The target is a Nif11 family protein.

Target sequence: MAVEDLRKSEMMAHLLDALDKGQDIGHYGRLTFAMIARHFMSEDELIQHLQKDTDFNETDAKALVQQVQGKDYNPPKRDRILDWQKQQDFPICPNSEDPDACNVYRDLQFPEHVYEHISSYYEQKATS

Starting nanobody (VHH), numbered sequentially along the chain: EVQLVESGGGLVQAGGSLRLSCVASGITFFPVFMAWYRQPPGNERDWVATIFLSSTKYADSVKGRFTVSRDNAKNTLYLQMNSLEPEDTATYYCWDEVERIWGQGTLVTVSS

Predicted complex (target, then binder):
Amino acid sequence: MAVEDLRKSEMMAHLLDALDKGQDIGHYGRLTFAMIARHFMSEDELIQHLQKDTDFNETDAKALVQQVQGKDYNPPKRDRILDWQKQQDFPICPNSEDPDACNVYRDLQFPEHVYEHISSYYEQKATS
Amino acid sequence: EVQLVESGGGLVQAGGSLRLSCVASGITFFPVFMAWYRQPPGNERDWVATIFLSSTKYADSVKGRFTVSRDNAKNTLYLQMNSLEPEDTATYYCWDEVERIWGQGTLVTVSS
């Protein structure tokens, strides 16, 4: 799992480029990035990338990563990302001609336990 | 499973102050992305304030009067409400943005 594999997602490439430029990707952008990129890099690398957002300090980056890992959040689905980006200025999903460009399950291969966790989640939702 | 329980609501005179609490249970880490909403009688829920880690935002109608804060050791989100007006009368809810979970609400009534 390498950072270059993340760039197979147009959305994640967009987020990586924005972070490299020191842009404020917004709270939902930071959350989305952490929930996805943690499967492709070490904890230390994830924190370092998040800190490229010049409005996001090290203490908050560590706390965000700790919660995302501890809760083991699934990578967010396209519709969730689209809803989140409406609540901030920075566009998380940049390609208006392909709204499925932020469907990270289409373009990225996650570790097998991610898919197992998603299946268990849907079984629990079906019983509620 | 995360559960959110608000408290601290009650009857207060205009110009007064209240502090609301939202205690999170069933958690390992206190949620990093929380909000307060309020629902005036007969109306829809309105956004009041958001806290993401150390960052806060407020609705224009409450800026300068309300302060959101958190105490991670107590798993508690706070809303300090000062200079209360009758228009602040509502049921106040805390909200976990990531888990999409509401608390049960706490009623605040501001008398003129």

All structures and binding effects described here were predicted computationally, not measured.

## Variant 1: E99L

In the binder's CDR3, E99 formed a salt bridge with target K71 and a hydrogen bond to target Y73. The prediction was that E99L would compromise binding. Leucine only grazed Y73, and its nonpolar side chain could replace neither polar interaction, which probably explained the loss. The starting sequence remained the working design.

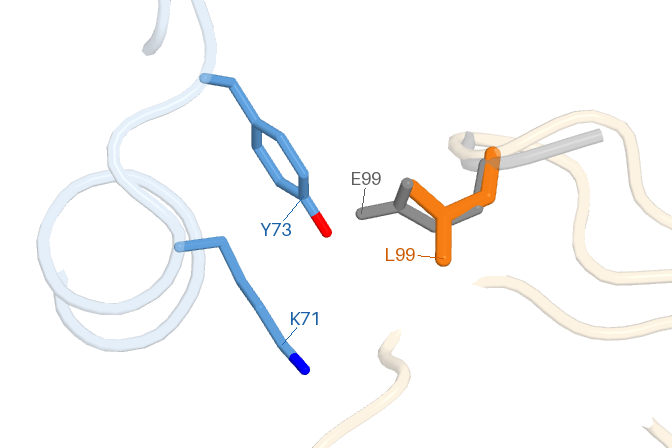
E99L near target K71 and Y73, with the old side chain in gray, the new one in orange and target residues in blue. The close-ups each come from a single predicted structure, whose polar contacts are dashed; the text goes by what most predictions agree on, which may be fewer bonds.

## Variant 2: F33I and F52H

F33 in CDR1 lay against target H27 and Y28, while F52 in CDR2 touched target H27, F56 and L64. The pair F33I and F52H was annotated as strongly affinity-lowering in the model. I33 kept only Y28, and H52 hydrogen-bonded to H27 but left F56 and L64. Reduced nonpolar contact was a plausible cause, though neither mutation could be singled out.

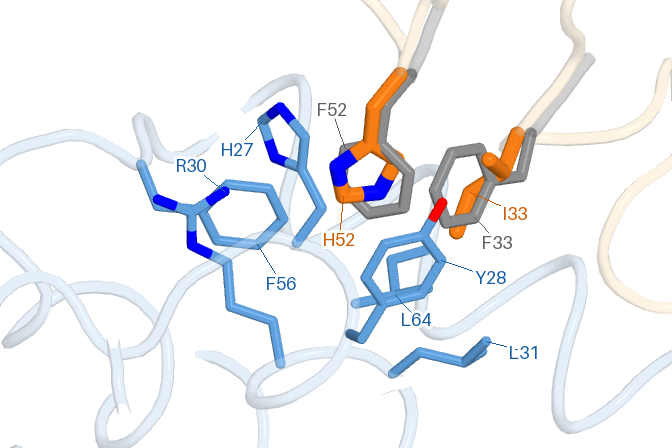
F33I and F52H with target H27, Y28, F56 and L64.

## Variant 3: V32Q and V98Y

V32 in CDR1 rested on target Q67, and V98 in CDR3 on target L31 and Y73. Following V32Q and V98Y, predicted affinity decreased relative to the working design. Q32 preserved the Q67 contacts, while Y98 left L31 and reached target M35, R80 and W84. Binder F33 shifted off H27 and Y28, suggesting that the added bulk rearranged neighboring contacts.

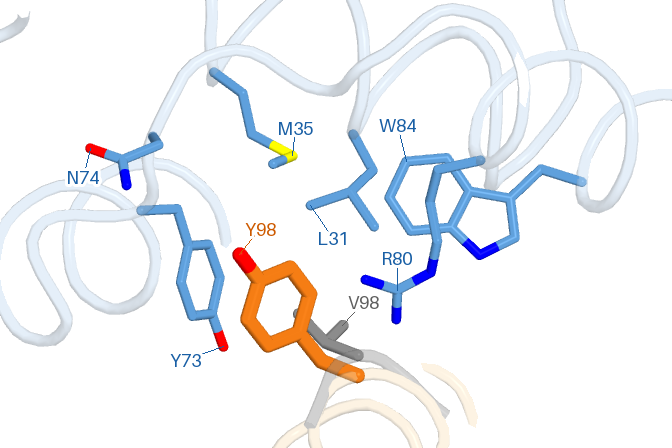
V98Y among target L31, M35, Y73, R80 and W84.

## Variant 4: P31I and S55L

P31 in CDR1 brushed target Q67, and S55 in CDR2 hydrogen-bonded to target H27. With P31I and S55L in place, computed binding fell. I31 found no stable partner, and L55 leaned on H27 without the hydrogen bond. Binder V32 also lost its backbone bond to Q67, perhaps because removing proline loosened CDR1.

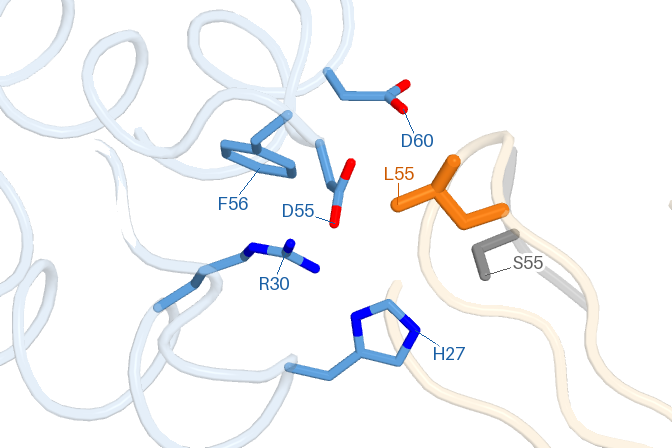
S55L near target H27, R30 and F56.

## Variant 5: F52Y and R100E

Binder F52 sat against target H27, F56 and L64, while R100 in CDR3 lay beside the equally positive target R80. On introducing F52Y and R100E, predicted binding went up. Y52 exchanged F56 and L64 for packing and a hydrogen bond with target Y28, and E100 formed a salt bridge with R80. Turning repulsion into attraction likely helped, even though binder E99 lost its bridge to K71. This variant became the working design.

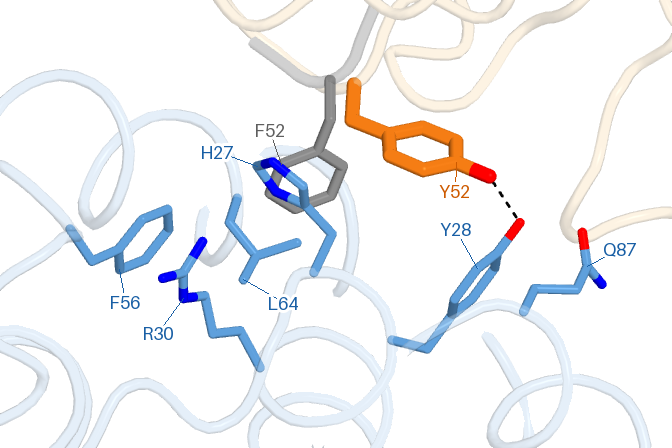
F52Y with target H27, Y28, F56 and L64.

## Variant 6: L53Y

L53 in CDR2 nestled among target F56, D60, A63 and L64. Changing it to tyrosine was expected to impair binding. Y53 retained D60 and A63 but lost F56 and L64, so the larger, flat ring apparently fitted this mostly nonpolar patch less well. Leucine was kept.

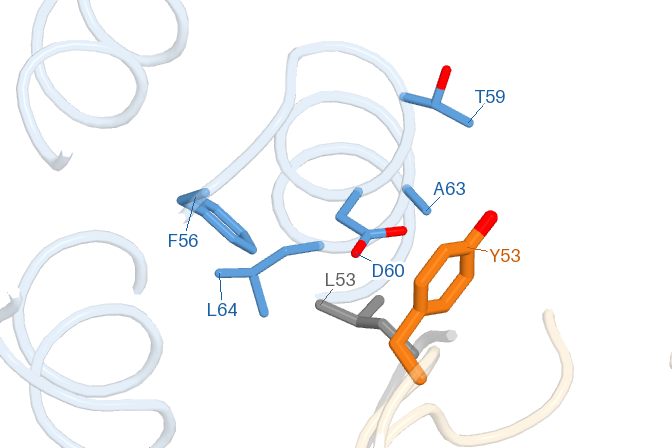
L53Y beside target F56, D60, A63 and L64.

## Variant 7: E100R

Binder E100 was paired with target R80, and E100R restored the original arginine. This variant was annotated as sharply reducing predicted affinity. Like charges faced each other again, and binder Y52 and E99 lost packing against target Y28 and Y73, respectively. Because Y52 was still present, the result suggested that R100E had supplied much of the earlier gain.

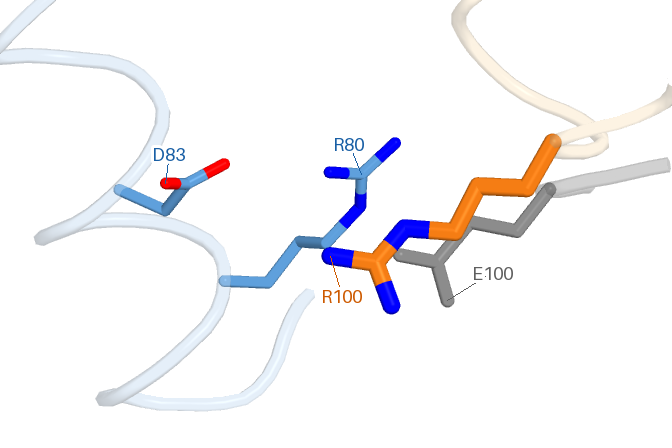
E100R near target R80 and D83.

## Variant 8: P31D and E97S

Binder P31 had only marginal contact with target Q67, whereas E97 in CDR3 hydrogen-bonded to target Y28 and W84 and, through its backbone, to R80. After P31D and E97S, modelled affinity decreased steeply. No reliable binding arrangement emerged, so new contacts could not be assigned. Serine may have been too short to maintain the glutamate's network, but P31D could also have contributed.

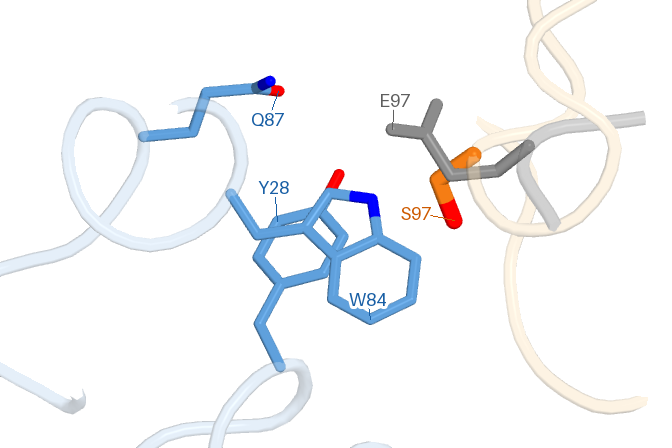
E97S with target Y28, W84 and Q87.

## Variant 9: S54D and E100G

S54 in CDR2 hydrogen-bonded to target D60, and binder E100 bridged to target R80. With S54D and E100G in place, predicted binding fell substantially. The complex was too uncertain to interpret. Chemically, aspartate would bring a negative charge beside D60, while glycine would leave no side chain to meet R80.

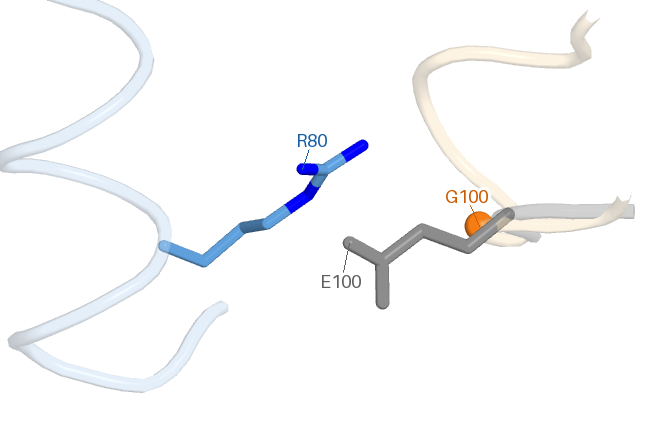
E100G beside target R80.

## Variant 10: E97P

Binder E97 engaged target Y28, W84 and R80, using both side chain and backbone. For E97P, computed binding went far down. The model could not place the binder with confidence. Proline lacks both a carboxylate and a backbone NH, and it restricts loop shape, so it may have dismantled this network.

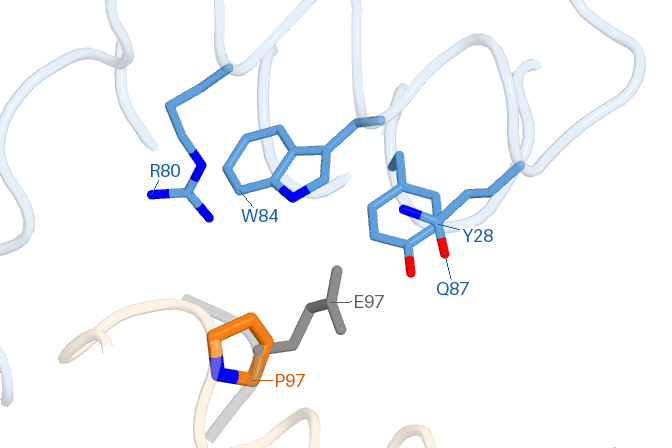
E97P, laid onto the earlier design's pose, with target Y28, R80, W84 and Q87.

## Variant 11: L53V and E100Q

Binder L53 touched target F56, D60, A63 and L64, and binder E100 paired with target R80. Making L53V and E100Q together would, by prediction, severely compromise binding. No dependable complex was obtained. Valine might not have reached across the patch, and glutamine removed the charge pairing, but their effects could not be separated.

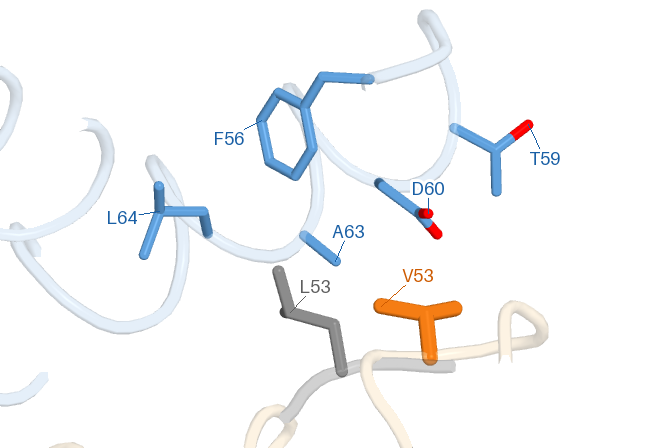
L53V near target F56, D60, A63 and L64.

## Variant 12: F30H

F30 in CDR1 made only glancing contact with target Q67. The model classed F30H as heavily affinity-lowering and left the binder's placement unresolved. Target contacts did not explain this; the phenylalanine may instead have supported the shape of CDR1.

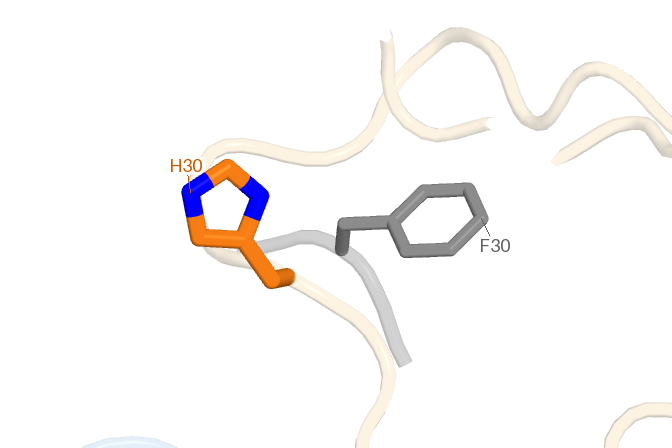
F30H, with no target residue close enough to be drawn.

## Variant 13: F29S and E100Q

F29 in CDR1 lay on target G70 and K71, while binder E100 held its salt bridge to target R80. Following F29S and E100Q, predicted affinity increased over the working design. S29 merely skimmed Q67 and K71, and Q100 hydrogen-bonded to R80. The contacts did not account for the gain, but a neutral partner for R80 was evidently acceptable here, casting more suspicion on L53V in variant 11. Both mutations entered the working design.

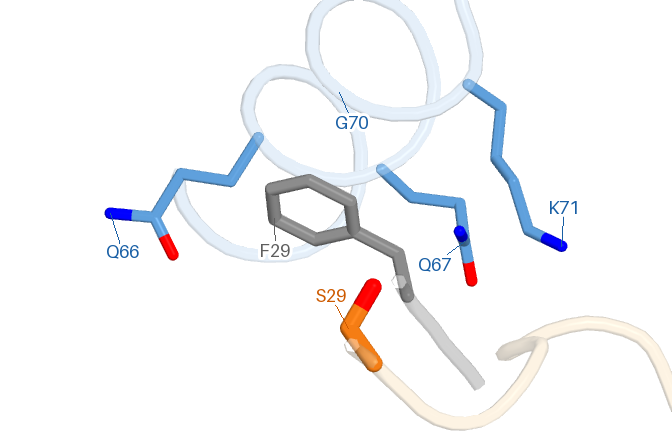
F29S near target Q67, G70 and K71.

## Variant 14: Q100R

Binder Q100 rested against target R80 and hydrogen-bonded to it. With Q100R in place, computed binding stayed about level. Arginine again approached R80, but this time it also formed a salt bridge with target D83. That compensation, absent in variant 7, may have offset the repulsion. The working design kept glutamine.

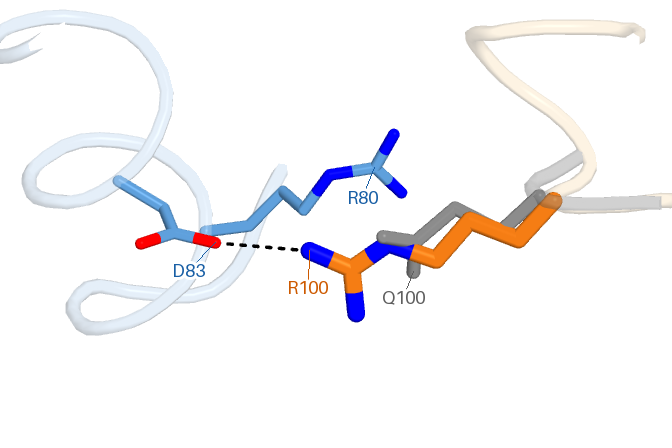
Q100R with target R80 and D83.

## Variant 15: Y52I

Binder Y52 contacted target H27 and Y28, hydrogen-bonding to the latter. On making Y52I, predicted binding went up. I52 touched only H27, but binder F33 gained packing on Y28, and binder E97 gained a salt bridge and a backbone hydrogen bond to R80. The smaller side chain probably let these other residues settle better, outweighing the loss of binder S55's hydrogen bond to H27. Y52I was carried forward.

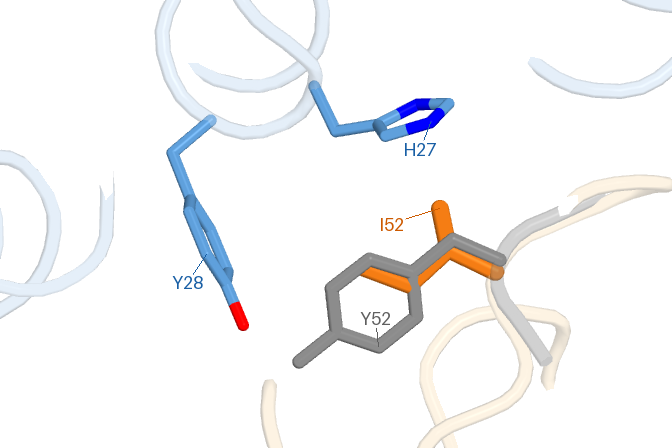
Y52I beside target H27 and Y28.

## Variant 16: F33M and I52F

Binder F33 now spanned target H27, Y28, L31 and L64, and binder I52 touched H27. The combination of F33M and I52F was predicted to weaken binding. F52 regained F56 and L64, but M33 lost L31 and L64, and hydrogen bonds from binder E97 to target Q87 and binder Q100 to target R80 disappeared. Methionine may have covered the patch less well, although its effect was not isolated.

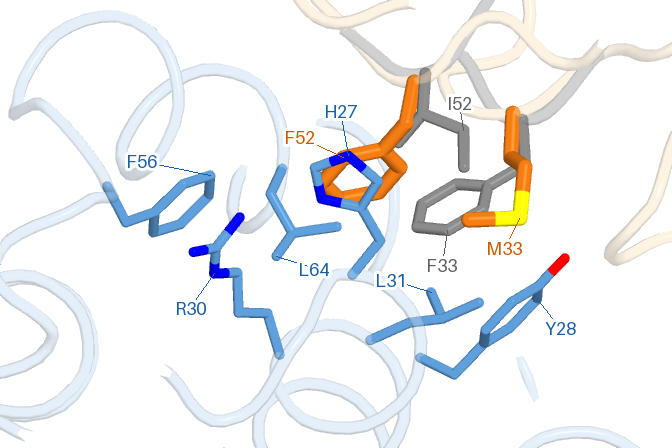
F33M and I52F among target H27, Y28, L31, F56 and L64.

## The resulting design

Variant 15 was the best overall. It differed from the start by F29S, F52I and R100Q, and had a confidently modelled interface and far better predicted binding.

Final sequence: EVQLVESGGGLVQAGGSLRLSCVASGITSFPVFMAWYRQPPGNERDWVATIILSSTKYADSVKGRFTVSRDNAKNTLYLQMNSLEPEDTATYYCWDEVEQIWGQGTLVTVSS

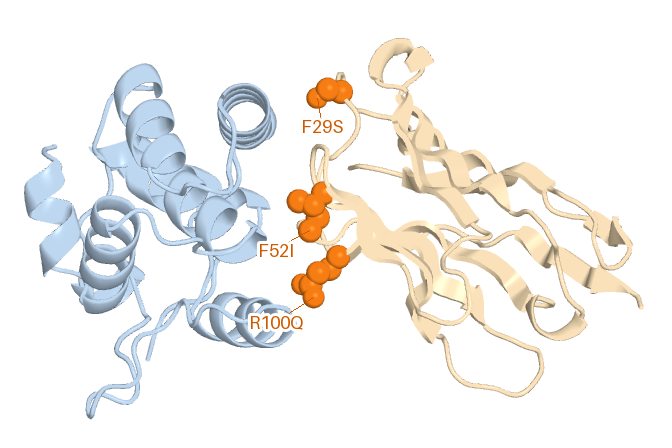
The final complex, with the target in pale blue, the binder in pale orange and side chains that differ from the start as orange spheres.

The predictions favored nonpolar coverage of the target's helical surface: phenylalanine at binder position 33 against H27, Y28, L31 and L64, leucine at 53 against F56, A63 and L64, and a compact isoleucine at 52 beside H27. Around this core, the best design used binder S54 to bond to target D60 and the V32 backbone to bond to target Q67.

In CDR3, they favored glutamate at 97 for target R80, W84 and Q87, valine at 98 and glutamate at 99 beside target Y73, and a hydrogen-bond acceptor such as glutamine or glutamate at 100 facing R80.

They disfavored tyrosine at binder position 53, proline at 97, leucine at 99, and a positive charge at 100 without a compensating partner. Histidine at 30 was also costly despite that position's minimal contact, whereas the ring at 29 was dispensable.